# Shaping a minibinder against ThiS

An isoleucine sits on a loop of the sulfur carrier protein ThiS from Guyparkeria, offering a hydrophobic side chain on a surface dotted with glutamates and arginines. A 90-residue minibinder is modelled with two of its helices against this patch. The structures and the changes in binding described here are all computed, and none is measured.

Target sequence: MAESTVRIELNGEPRDVPEGTTLEALVTLAGTSGKRYAIEVNGEIRPRAEHGSAVVADGDRVEIVQAIGGG

Starting binder: SAEEFLEKLEKMSPSEVAELMEETEEEFLKRFEKFSDEEIQMKVLNFIIKAGAEDLIVELLKKMPEDAREEALIILEHRFPGKFEERLNQ

Folding the sequences together gives this model.
Amino acid sequence: MAESTVRIELNGEPRDVPEGTTLEALVTLAGTSGKRYAIEVNGEIRPRAEHGSAVVADGDRVEIVQAIGGG
Amino acid sequence: SAEEFLEKLEKMSPSEVAELMEETEEEFLKRFEKFSDEEIQMKVLNFIIKAGAEDLIVELLKKMPEDAREEALIILEHRFPGKFEERLNQ
Repeated sequence: MAESTVRIELNGEPRDVPEGTTLEALVTLAGTSGKRYAIEVNGEIRPRAEHGSAVVADGDRVEIVQAIGGG
Repeated sequence: SAEEFLEKLEKMSPSEVAELMEETEEEFLKRFEKFSDEEIQMKVLNFIIKAGAEDLIVELLKKMPEDAREEALIILEHRFPGKFEERLNQ
């Protein structure tokens, strides 16, 4: 079982993830709680509809930002 | 079509985007409103953000569906605290 990885920066920290990892999978890996978050890749806002199909590439800078709730 | 417009933007430099906007901002905003696909609207927004056209960013956000607007604002407030949220309330 050969598995290639790519290296990204996730919320400012380097991470090695399997080749083919989607943005949706990164939300889980980041431990993001709730549904009010947004994702930026290399300075671009990536719409929610793309998260399940958009694949990270080697060298991507990914920011997962949660909305600041009331409390 | 929306797809053709997006392809054009993807090939443009920031200075070329600024030139495209010289004709009329109102016509651009009318086109933006007619895009039925929030993914396309968000991609157009990304190009305008890269161009640094802050007033246009605010106008685009006002014309986006609430869910897409909230998604964009989460990022914009993270990157530029206090720069856009107040303007949207005006």

That isoleucine is target I45. Binder helix 3 runs along target E44, I45, P47 and E50, while helix 5 covers the strand residues Y37, A38, E40 and V65 and reaches R36 and R48. Each design makes swaps in the template, the best binder so far, and is compared with it. The starting binder is the first template.

## 1. K43R + N46S

On helix 3, binder N46 rests against target E44 and I45 and hydrogen-bonds to the I45 backbone, while binder K43 has no steady partner. The design ranks lower and is set aside. S46 keeps the hydrogen bond but loses the packing, and R43 finds no partner. Serine may be too small for this space.

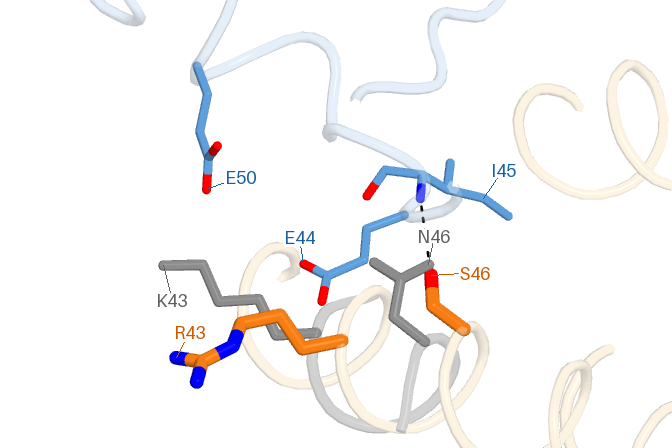
N46S and K43R near target E44, I45 and E50, with old side chains gray, new ones orange and target residues blue. Throughout, dashed lines are the polar contacts of just the one model drawn; only those that persist from model to model count as bonds in the text.

## 2. K43Q + I74E

Binder I74, on helix 5, nestles among target Y37, A38, V65 and A67, whereas K43 is unengaged. The pair is computed to be strongly unfavorable, and the binder can no longer be placed reliably. The likely cause is the cost of burying a carboxylate in a nonpolar patch.

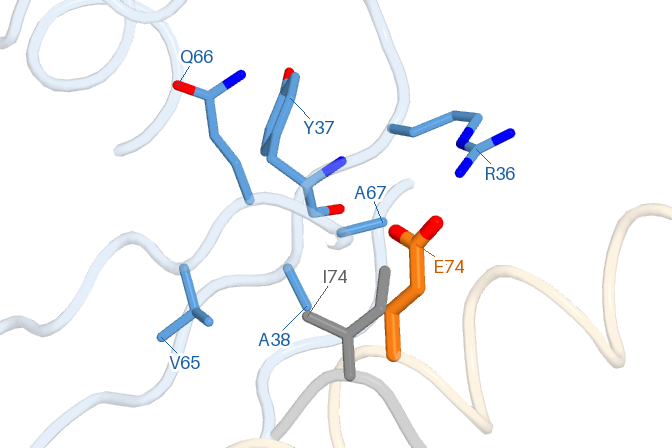
I74E, laid onto the template's pose, near target Y37, A38, V65 and A67.

## 3. M42E + H78R

Binder M42 on helix 3 covers target I45 and P47, and binder H78 on helix 5 leans on target V65. This design ranks far worse, with no dependable binding geometry. Both swaps bring charge to hydrophobic surfaces, so either could be responsible.

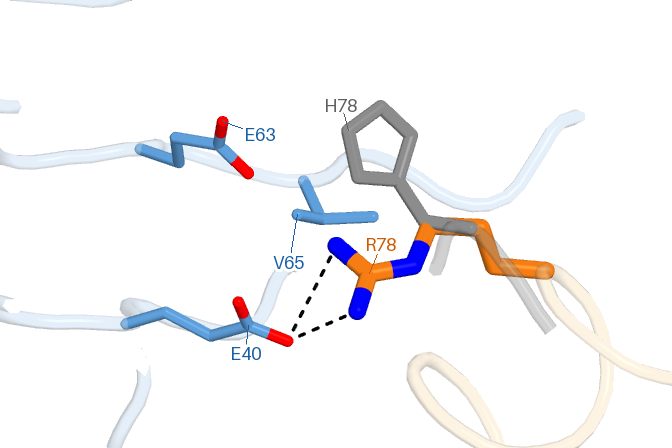
H78R beside target E40, E63 and V65.

## 4. M42L + N46R + H78S + R79K

Binder M42 and N46 flank target I45, and H78 meets target V65. Next along helix 5, R79 forms a salt bridge with target E40. Together the swaps are predicted to destabilize the complex greatly. The pose becomes uncertain, and with so many contacts altered, no single swap can be blamed.

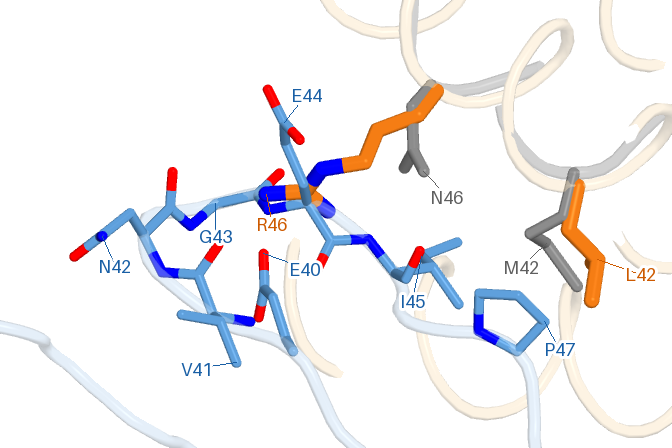
N46R and M42L, overlaid on the template's pose, near target E44, I45 and P47.

## 5. E39N + M42E + E71D + I75V

On helix 3, binder E39 lies near the like-charged target E50, and M42 covers target I45 and P47. On helix 5, E71 touches target P47 and R48, bonding to the latter's backbone, and I75 fits against target A38, E40, I45 and V65. The result ranks far lower and yields no trustworthy pose. M42E, shared with design 3, is a plausible but unisolated cause.

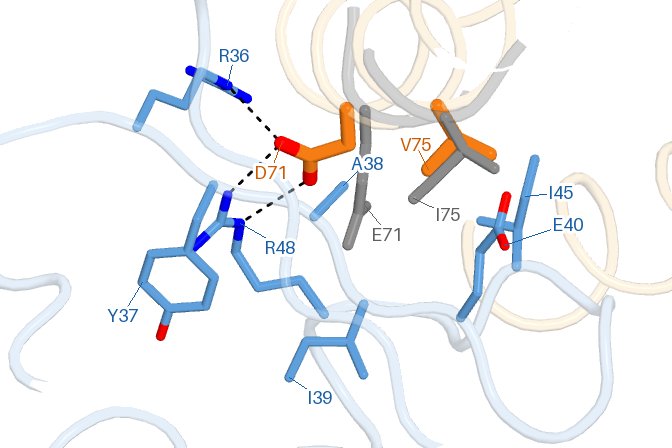
E71D and I75V with target R36, A38, E40, I45 and R48.

## 6. M42Q + K43N + N46I + I74V

Binder M42 and N46 hold the loop around target I45, I74 fills the patch beside target V65, and K43 is free. The combination is computed to be highly unfavorable. No pose is reliable enough to show why, though isoleucine cannot make asparagine's side-chain hydrogen bond, and Q42 and V74 offer less nonpolar surface.

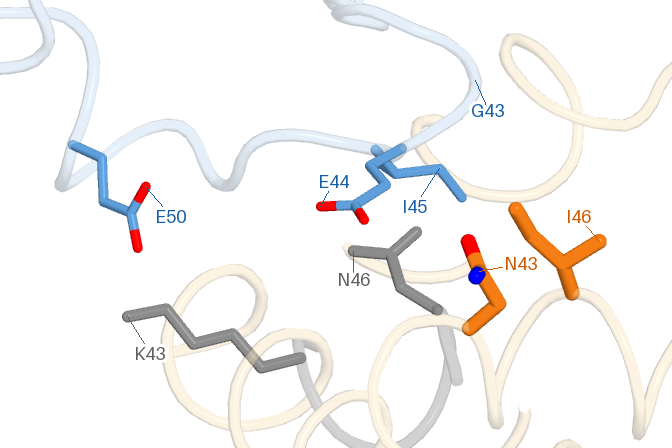
N46I and K43N, placed on the template's pose, near target E44, I45 and E50.

## 7. A72L + H78V

On helix 5, binder A72 only grazes target I45, and H78 lies against target V65. The design ranks much worse, and its placement is unresolved. Leucine may crowd a space suited to alanine, or the short, branched valine may serve the helix and its contact poorly.

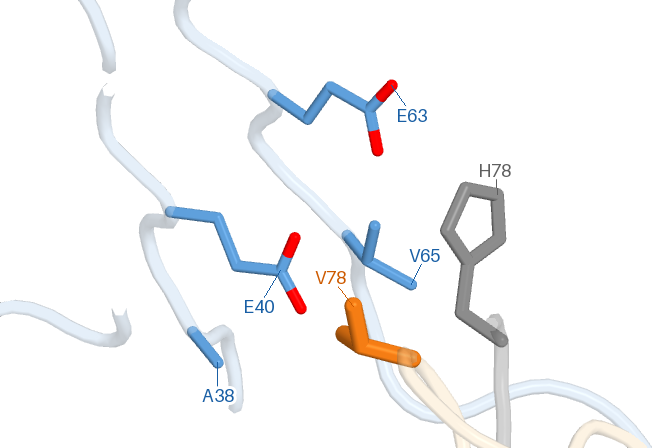
H78V near target A38, E40, E63 and V65.

## 8. K43T + K50R

Binder K50, on helix 3, lies along target E44 and forms a salt bridge with it, while K43 makes no lasting contact. These swaps are predicted to destabilize the complex severely, leaving no clear pose. Arginine keeps the charge, so the contacts do not explain so large a drop. Its different shape, or threonine's weak helix preference, may matter.

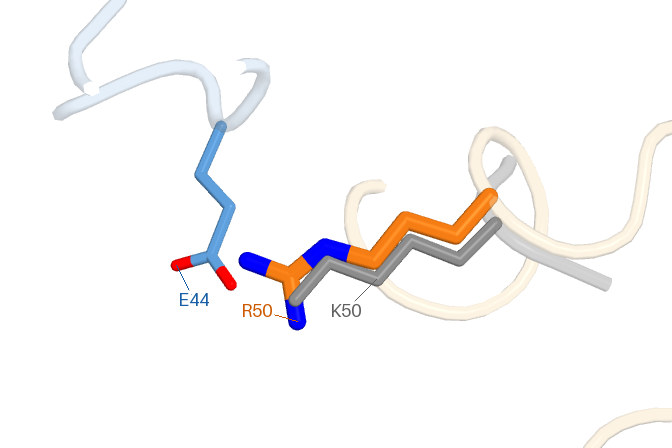
K50R, superposed on the template's pose, beside target E44.

## 9. N46H + I75N

Binder N46 bonds to the backbone of target I45, and I75 presses on that same residue and on target A38, E40 and V65. The variant ranks far lower and cannot be positioned with confidence. A polar amide probably suits the enclosed position 75 poorly, and histidine may not reproduce the backbone bond.

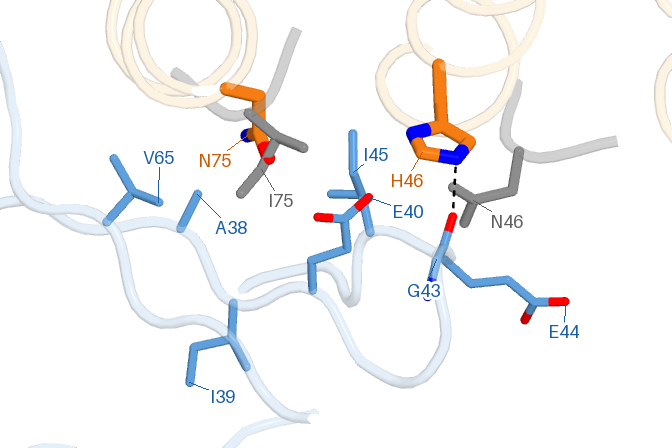
I75N and N46H among target A38, E40, E44, I45 and V65.

## 10. E70N + E71Q

On helix 5, binder E70 pairs with target R36, and E71 contacts target P47 and R48. The ranking is essentially unchanged, so the template stays. N70 gives up the salt bridge, while Q71 still touches target R48 and bonds to its backbone. Neither charge appears essential here.

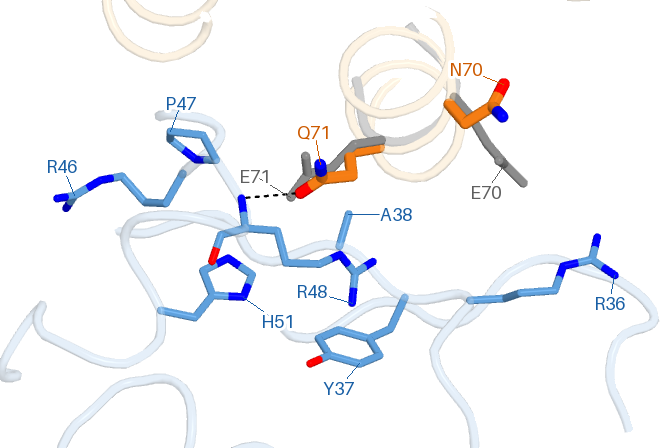
E71Q and E70N with target R36, P47 and R48.

## 11. K50L + I75V

Binder K50 pairs with target E44, and I75 spans target A38, E40, I45 and V65. The change is computed to be unfavorable. L50 loses touch with the target, and the shorter V75 reaches only target E40 and I45. Both the missing salt bridge and the thinner packing could contribute.

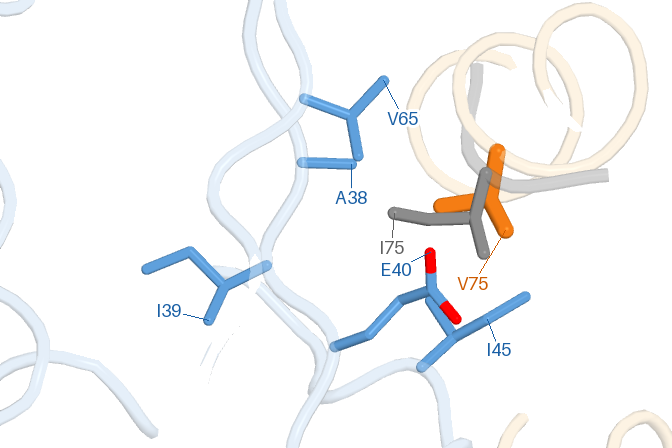
I75V against target A38, E40, I45 and V65.

## 12. E39V + A53R

Binder E39 sits against target E50, acid beside acid, while A53 lies in a binder loop with no steady target contact. This design ranks higher and becomes the template. V39 rests on target P47 and E50, and R53 stays unengaged. Trading charge repulsion for nonpolar packing is the likely benefit, although R53 could help through longer-range electrostatics.

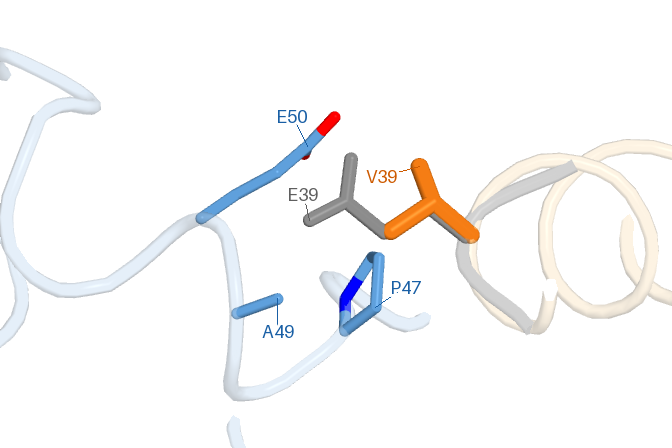
E39V near target P47, A49 and E50.

## 13. E70H + I75S

Binder E70 forms a salt bridge with target R36, and I75 contacts target A38, E40, I45 and V65. The swaps are predicted to destabilize the complex and are dropped. H70 only brushes target R36. S75 gains a hydrogen bond to target E40 but loses A38 and V65. Since design 10 tolerates losing the same salt bridge, the lost packing is the likelier cause.

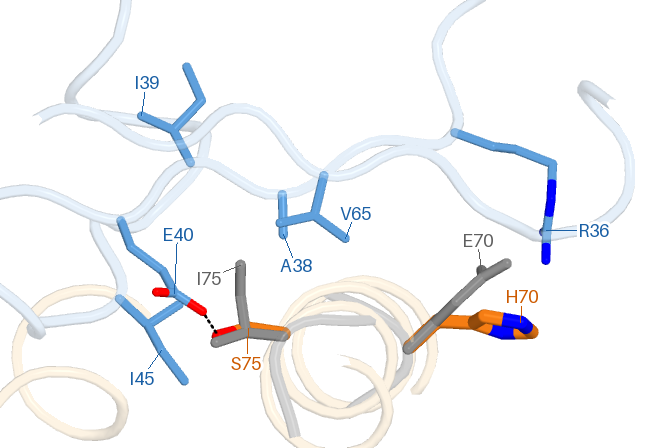
I75S and E70H with target R36, A38, E40, I45 and V65.

## 14. K43E + I75F

In the current template, binder K43 forms a salt bridge with target E50, and I75 keeps its seat between target I45 and V65. The design ranks far worse. E43 pairs with target R46 but lies near the like-charged E50, and F75 loses target A38 and V65. New contacts from binder E71 to target I45 and H51 do not compensate. Repulsion and an ill-fitting ring are both plausible causes.

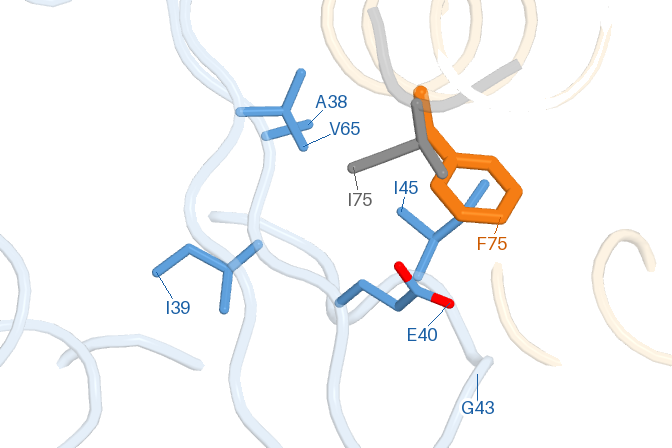
I75F among target A38, E40, I45 and V65.

## 15. F35M + M42I + E71Q + L88V

Binder M42 covers target I45 and P47, and E71 touches target A38, P47 and R48. Binder F35, in a loop, and L88, on helix 6, have no regular target partners. The set is computed to be favorable, and all four swaps enter the template. I42 keeps methionine's partners, Q71 retains only target R48, backbone bond included, and M35 and V88 remain unengaged. The contacts do not explain the gain.

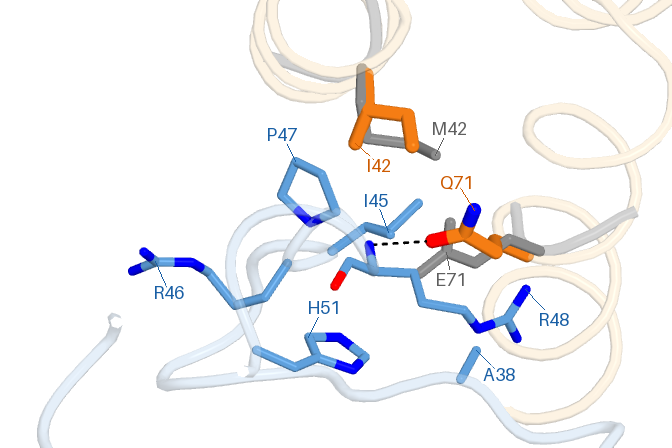
E71Q and M42I near target A38, I45, P47 and R48.

## 16. I42M + Q71E

These swaps restore two starting residues, where binder I42 touches target I45 and P47 and Q71 bonds to target R48. The design ranks about level, and the template is kept. M42 has the same partners, E71 regains target A38 and P47, and binder R79 loses a hydrogen bond to the backbone of target G43. This hints that the gain in design 15 owes something to F35M or L88V, perhaps through the binder's own fold.

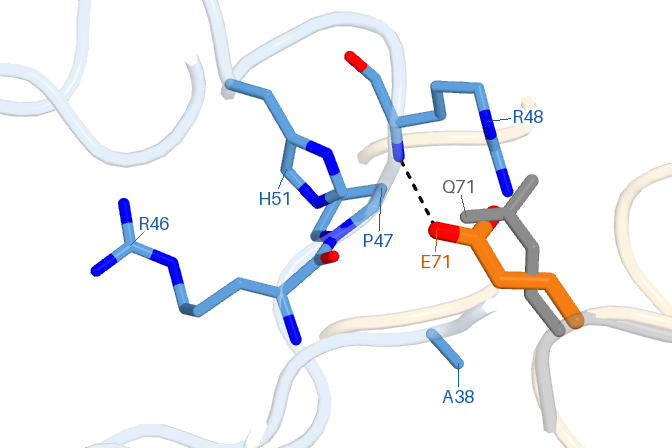
Q71E beside target A38, P47 and R48.

## 17. Q71D + E85R

Binder Q71 lies against target R48 and bonds to its backbone, while E85, on helix 6, has no steady target contact. The pair is predicted to stabilize the complex and is carried forward. D71 forms salt bridges with target R36 and R48. Target R36 gives up its bridge to binder E70, gains a bridge and a backbone hydrogen bond with binder D67, and meets binder I74.

This reorganized charge network probably helps, although an indirect effect of the unengaged R85 cannot be excluded. Design 5 also carries D71, so the other swaps there may mask any benefit.

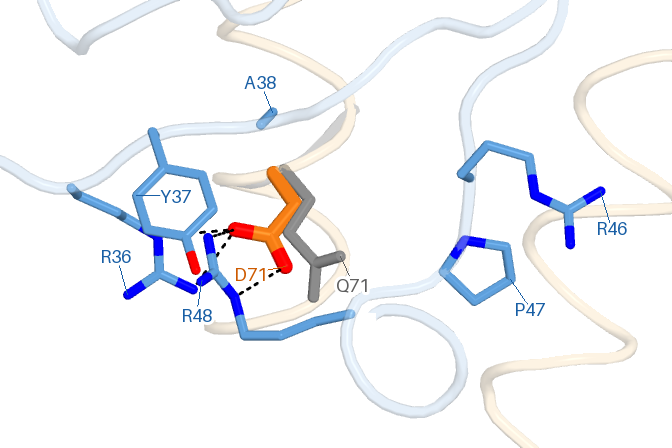
Q71D with target R36, P47 and R48.

## 18. I42N + H78Q

Binder I42 covers target I45 and P47, and H78 rests on target V65. The design ranks far lower and is not kept. The binder adopts a different pose, with N42 on target V65 and Q78 bonding to target N11 and the backbone of A30. Losing hydrophobic cover at position 42 may release the original arrangement.

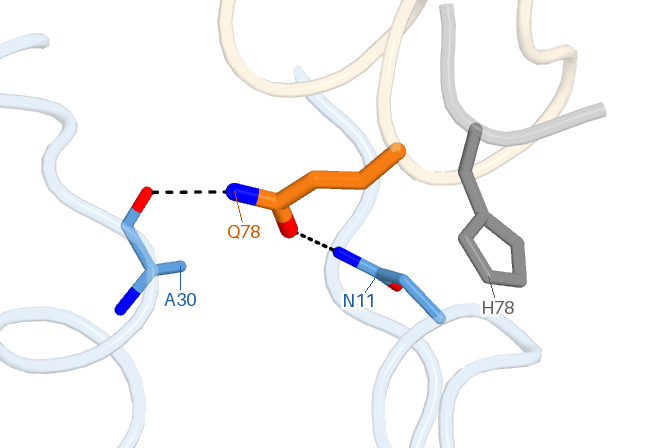
H78Q near target N11 and A30, with the old binder laid onto the new pose.

## What ThiS wants from a binder

The best binder is design 17, which ranks far higher than the start and carries F35M + E39V + M42I + A53R + E71D + E85R + L88V.

Final binder: SAEEFLEKLEKMSPSEVAELMEETEEEFLKRFEKMSDEVIQIKVLNFIIKAGREDLIVELLKKMPEDAREDALIILEHRFPGKFRERVNQ

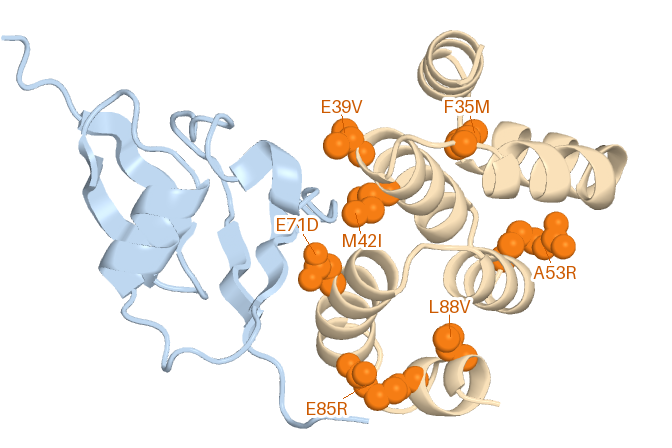
The final complex, with the target pale blue, the binder pale orange and side chains that differ from the start as orange spheres.

The predictions favor a hydrophobic center, with isoleucines at binder positions 74 and 75 over target A38 and V65, and isoleucine or methionine at 42 over target I45 and P47. Shape seems to matter at 75, where valine, serine and phenylalanine all lose contacts. Nearby, the best designs keep binder N46 on the backbone of target I45 and binder H78 on target V65.

Around that center, the predictions favor complementary charge. Binder K43, K50 and R79 meet target E50, E44 and E40, respectively. Binder D67 and D71 engage target R36, with D71 also reaching R48, while the charge at binder position 70 appears dispensable. A small nonpolar residue seems to suit binder position 39.

Because the swaps come in groups, these single-position preferences are inferences. They argue against acids beside target E50, charged or polar side chains at binder positions 42, 74 and 75, and giving up central packing for a new hydrogen bond.